A protein surface that mixes oily side chains with acids and bases poses an awkward problem: a binder has to cover the nonpolar patches without stranding charged groups away from water or a partner. Here that surface belongs to a MarR family transcriptional regulator from Actinomycetes, and the binder is a 63-residue minibinder with two helices.

Target sequence: MAEAADRDPAPDPDPESHEGPLTIYLVKQLELAIRSFMDEALRPFRLTTFQYTALTVLQHRGRLSSAQLARRSFVRPQTMHEIVRSLEERGLIERAHAPGNRRIMEARLTREGEDLLAACAPTVQKLEDRLLHGMPDKRRSAFRQGLEDGLASLTGRHHG

Starting binder: SIMEILDKLEKKNLKAFQKAFKAAQKAEKSGDKEKFKALKKILLSLIKIDNIIQEAKVKVLAQ

All structures and changes in binding here are computed, not measured. Each trial edits the running best, initially the starting binder, which has no reliably modelled position on the target.

## Trial 1: E10R/Q54K

These edits put a positive charge on each helix, at positions whose contacts are still unknown. If E10R/Q54K is applied, predicted binding goes down. The variant cannot be placed reliably either, so no contacts explain the loss, and the starting binder stays.

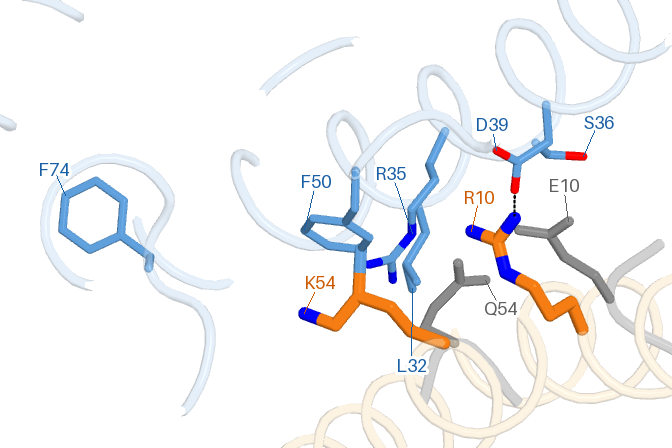
E10R/Q54K with target R35, D39 and F50, showing old side chains in gray, new ones in orange and target residues in blue. Here and below, any dashes link polar atoms that lie close in one sampled model; the description keeps to bonds found in a majority of the models.

## Trial 2: S1Q/E28Y/L61Y

The first residue becomes glutamine and each helix gains a tyrosine, again with no known contacts to lose. All told, the variant is predicted to bind more strongly, and it becomes the running best.

The binder now has a defined position. Its Y28 rests on target H18, P21 and L22, while Y61 lies against target R46, L47, T48 and Q51 and makes a backbone hydrogen bond to target S86. Q1 finds no lasting partner, so the broad tyrosine rings are the likelier contributors.

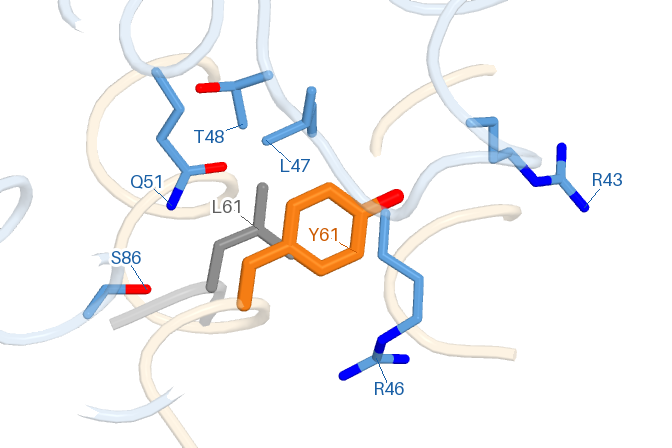
L61Y with target R46, L47, T48, Q51 and S86.

## Trial 3: K11R/Q54R/Y61F

Binder K11 forms a salt bridge with target E40, Q54 leans on target R35 and F50, and Y61 covers the patch around target L47. Carrying K11R/Q54R/Y61F, the binder is expected to bind less readily, so the edits are dropped. Its placement becomes uncertain. Arginine at 54 may repel target R35, though the other edits could also matter.

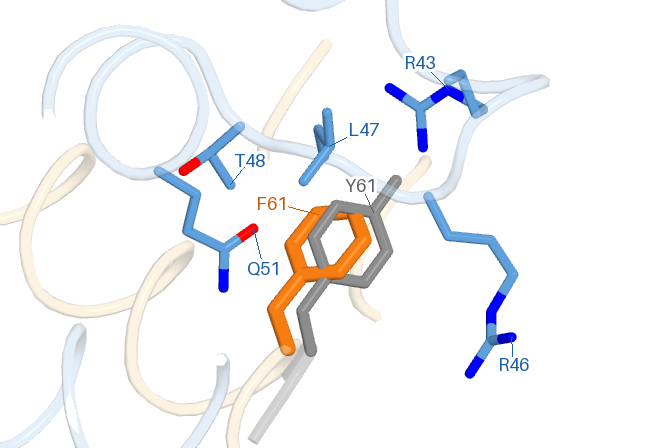
Y61F with target R46, L47, T48 and Q51.

## Trial 4: K11R/Q25L

In helix 1, K11 pairs with target E40 and Q25 touches target L22. Relative to the running best, K11R/Q25L weakens the modelled association and is discarded. No dependable structure emerges. K11R has now appeared in two setbacks, but never alone.

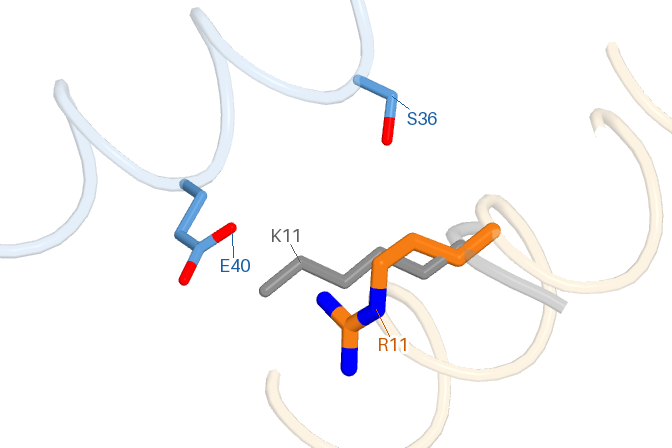
K11R with target S36 and E40.

## Trial 5: M3F/I47V

Binder M3 has no consistent contact, while I47 in helix 2 sits against target K28. Introducing M3F/I47V sharply decreases predicted affinity, and neither edit is kept. The binder again loses its defined position. Valine may be too short to cover the lysine's hydrocarbon stem, or the new ring may fit poorly.

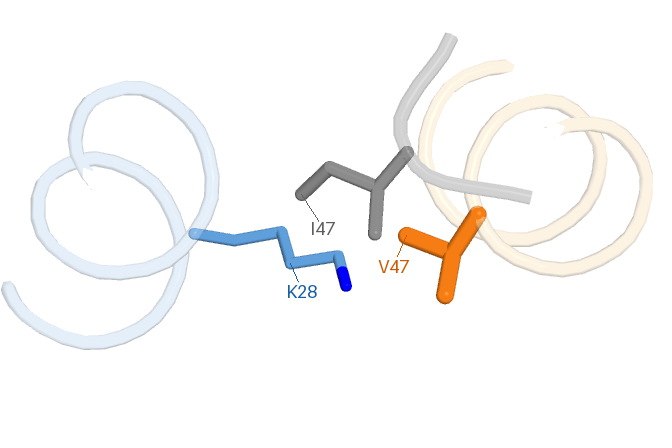
I47V with target K28.

## Trial 6: E10Q

E10 in helix 1 touches target S36 and sits near target D39, another acid. If E10Q is applied, predicted binding goes up, giving a new running best.

Q10 keeps the S36 contact and hydrogen bonds to D39. A similarly sized amide probably turns repulsion into attraction. Elsewhere, binder D50 is no longer close to the like charge of target E31, and binder F21 loses contact with target Q29.

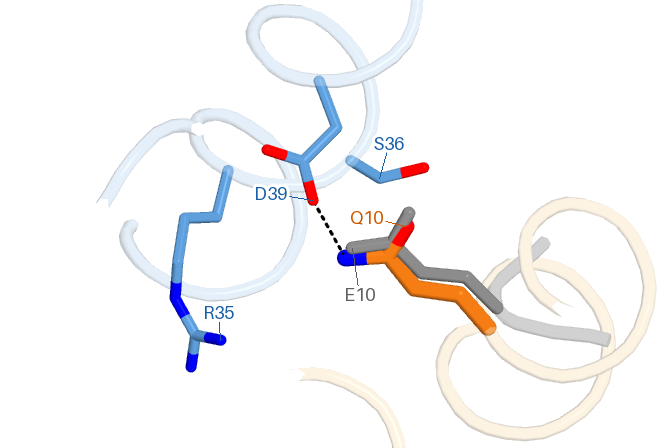
E10Q with target R35, S36 and D39.

## Trial 7: K37Y

K37 in helix 2 has no regular partner on the target. All told, the K37Y variant is predicted to bind about the same and is set aside. Tyrosine finds no partner either, which probably explains the indifference.

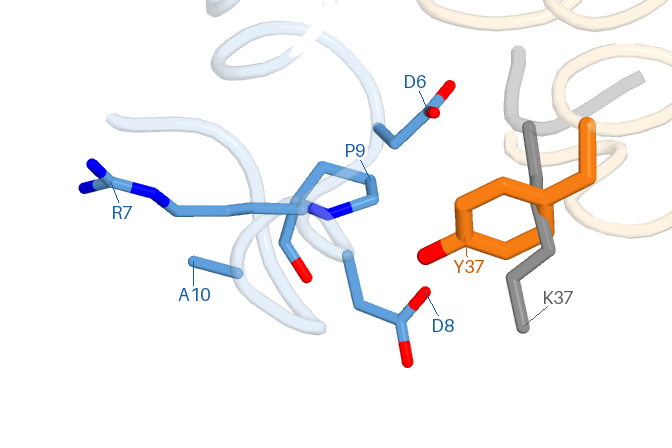
K37Y with target residues D6 through A10.

## Trial 8: D7V/F21M/Y28N

Along helix 1, D7 forms a salt bridge with target R43, F21 covers target Y25 and L26, and Y28 meets target L22. With D7V/F21M/Y28N, the binder is expected to bind far less readily, and the running best stands.

V7 touches R43 without pairing charges, M21 spans target L22, Y25 and L26, and N28 only grazes L22. Removing two rings from a hydrophobic patch is a plausible cause, though no edit is isolated.

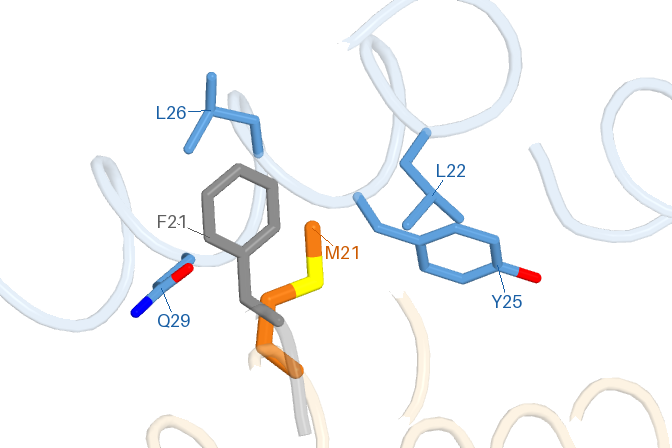
F21M with target L22, Y25, L26 and Q29.

## Trial 9: N51D/V58I

In helix 2, N51 has no stable contact and V58 touches target I83. Relative to the running best, N51D/V58I strengthens the modelled association, and both edits carry forward.

D51 forms a salt bridge with target R76, and the larger I58 reaches target E82 as well as I83. Binder F21 regains target Q29, and binder A62 meets target S86. The charge pair, the fuller packing or both could be responsible.

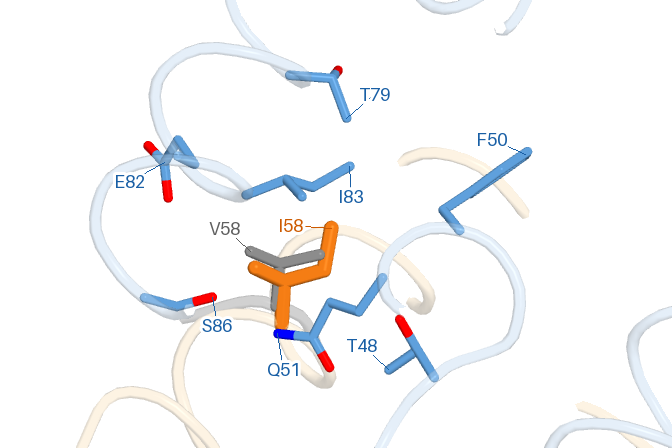
V58I with target F50, E82 and I83.

## Trial 10: D7E/Y28L/K59R

Binder D7 pairs with target R43, Y28 rests on target L22, and K59 brushes target E82. Introducing D7E/Y28L/K59R leaves predicted affinity essentially unchanged, so it is not adopted. Each replacement preserves its predecessor's contact, suggesting that leucine can supply enough nonpolar surface at 28.

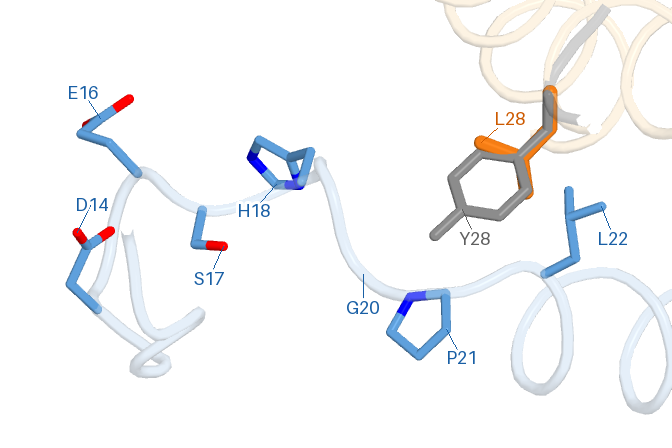
Y28L with target H18, P21 and L22.

## Trial 11: Q10L/A24P/K57R

Binder Q10 and K57 both engage target D39, by hydrogen bond and salt bridge respectively, while A24 skims target L22. If Q10L/A24P/K57R is applied, predicted binding drops steeply, and the set is rejected.

The variant has no trustworthy placement. Leucine cannot make glutamine's hydrogen bond, and proline may disrupt helix 1, but their effects cannot be separated from that of K57R.

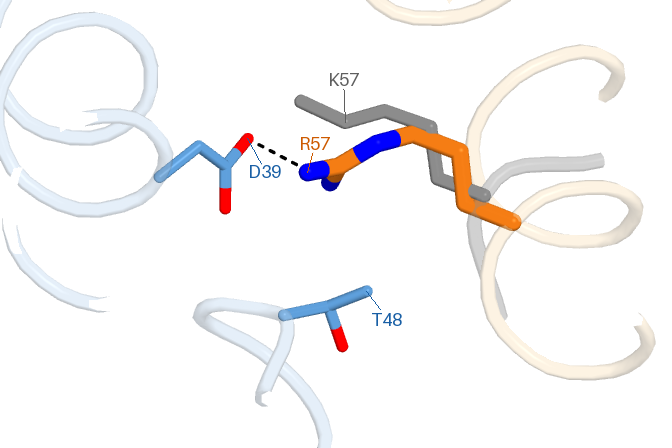
K57R with target D39 and T48.

## Trial 12: A62S

A62, at the end of helix 2, touches target S86. All told, the A62S variant is predicted to bind much as before, so alanine stays. Serine makes the same contact, and binder Q54 gains a hydrogen bond to target D39 without evident benefit. Either small residue seems to fit.

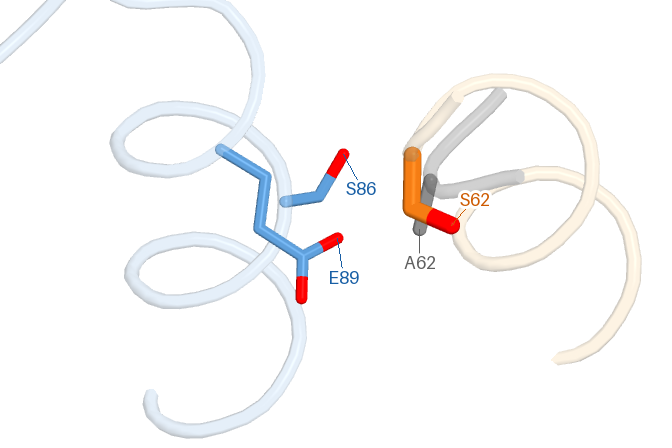
A62S with target S86 and E89.

## Trial 13: L14Y/Q18E/I47V

Binder L14 nestles against target L32 and A33, Q18 against target Q29, and I47 against target K28. With all three edited, the binder is expected to bind far less readily, and none is retained.

Y14 adds a contact with Q29, E18 almost loses that residue, and V47 still reaches K28. New hydrogen bonds elsewhere do not compensate. Tyrosine may be too bulky here, although I47V also featured in an earlier large loss.

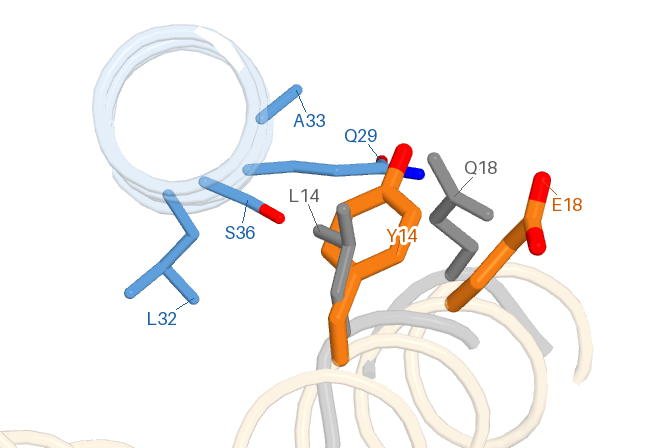
L14Y/Q18E with target Q29, L32 and A33.

## Trial 14: D7S

This edit replaces the helix 1 aspartate that pairs with target R43. Relative to the running best, D7S strengthens the modelled association and is kept.

S7 only brushes target E40 and R43. Binder K11 also loses its salt bridge to target E40, while Q54 gains a hydrogen bond to target R35. The contacts do not readily explain the gain, though exposed salt bridges often contribute little because water competes for both partners.

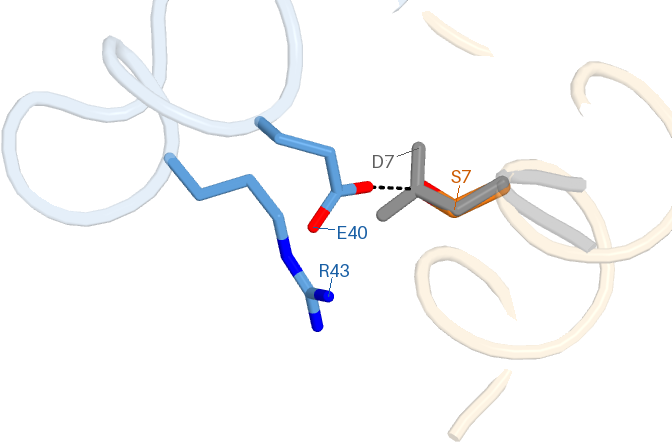
D7S with target E40 and R43.

## Trial 15: E4Q/L14F/Q63E

Binder E4 grazes target R43, L14 sits on target L32 and A33, and the terminal Q63 has no settled contact. Introducing E4Q/L14F/Q63E greatly decreases predicted affinity, so the edits are dropped.

Q4 and F14 keep the same neighbors, and E63 just reaches target R46. Farther away, binder F21 and F36 both lose target L22. A ring at 14 may lever the binder off that patch, which would fit the setback with tyrosine, though neither ring is tested alone.

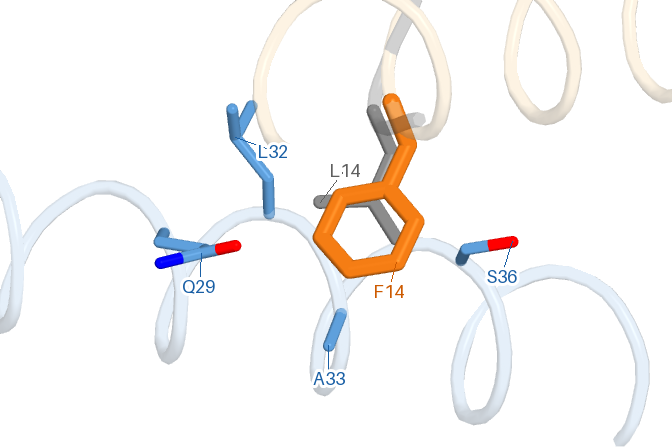
L14F with target Q29, L32, A33 and S36.

## Trial 16: F36Y/D50A/Q54E

In helix 2, F36 touches target L22, D50 touches target L32 and pairs with R35, and Q54 rests on target F50 while hydrogen bonding to target R35 and T48. If F36Y/D50A/Q54E is applied, predicted binding goes up, and this becomes the running best.

Y36 keeps L22, and the backbone of A50 hydrogen bonds to R35. Binder D51 switches its salt bridge from target R76 to R35. E54 lies against R35 and F50 and hydrogen bonds to the backbone of target T49 and F50. Backbone NH groups suit a carboxylate, which may outweigh the nearby negative charge of target D39, but the credit belongs to the set.

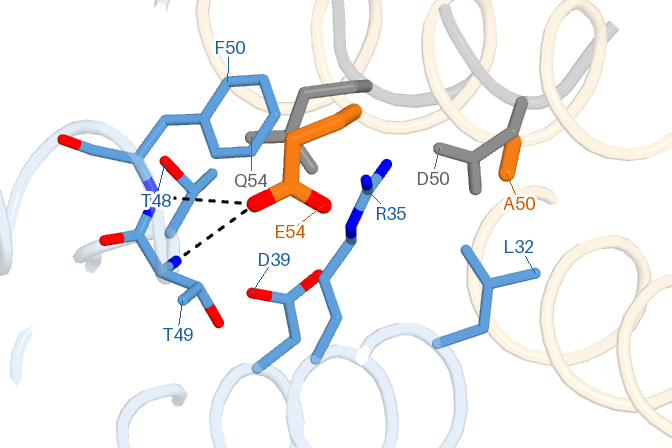
D50A/Q54E with target R35, D39, T49 and F50.

## Trial 17: K40V

K40 in helix 2 lies against target Y25. All told, the K40V variant shows about the same predicted binding, and lysine stays. Valine also touches the ring, suggesting that this contact relies on hydrocarbon more than charge.

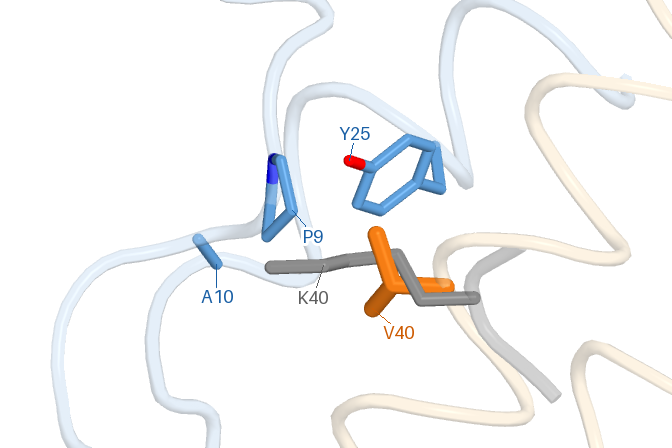
K40V with target P9, A10 and Y25.

## Trial 18: A62S

In the updated binder, A62 still rests on target S86. With A62S, the binder is expected to bind about as before, so the edit is not kept. S62 now hydrogen bonds to S86, and binder S7 to target E40, but these bonds may merely replace ones to water.

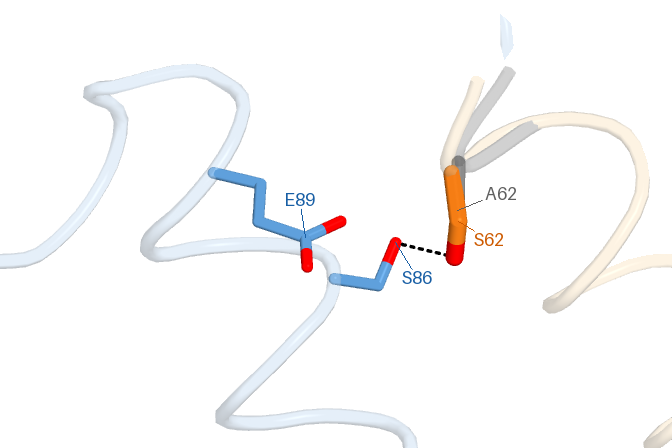
A62S with target S86 and E89.

## What this target wants

The overall best is the design from trial 16, carrying S1Q/D7S/E10Q/E28Y/F36Y/D50A/N51D/Q54E/V58I/L61Y. It is predicted to bind far better than the start, with a confidently modelled interface.

Final binder: QIMEILSKLQKKNLKAFQKAFKAAQKAYKSGDKEKYKALKKILLSLIKIADIIEEAKIKVYAQ

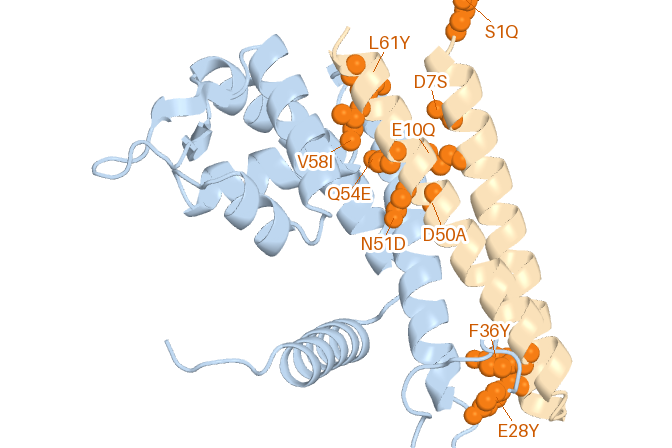
The final complex, with the target in pale blue, the binder in pale orange and side chains that differ from the start as orange spheres.

The predictions favor nonpolar cover along the target helix from L22 to A33, supplied by binder L14, F17, F21, Y28, Y36, L43 and I47, with leucine apparently acceptable at 28. Near the binder's C-terminus, they favor isoleucine at 58 against target F50 and I83, and tyrosine at 61 across target R46 to T48.

Between these patches, they favor matched polar groups: a neutral amide at binder position 10 and lysine at 57 for target D39, aspartate at 51 beside a small residue at 50 for target R35, and glutamate at 54 for the backbone of target T49 and F50. Serine is preferred to aspartate at binder position 7, while 37, 40 and 62 tolerate the substitutions tried.

The predictions argue against an acid at binder position 10. Less certainly, since these edits come in groups, they also disfavor rings at 14, valine at 47, positive charge at 54, arginine at 11, proline within helix 1, and losing the rings at 21 and 28 together. An extra hydrogen bond or salt bridge does not by itself ensure better predicted binding.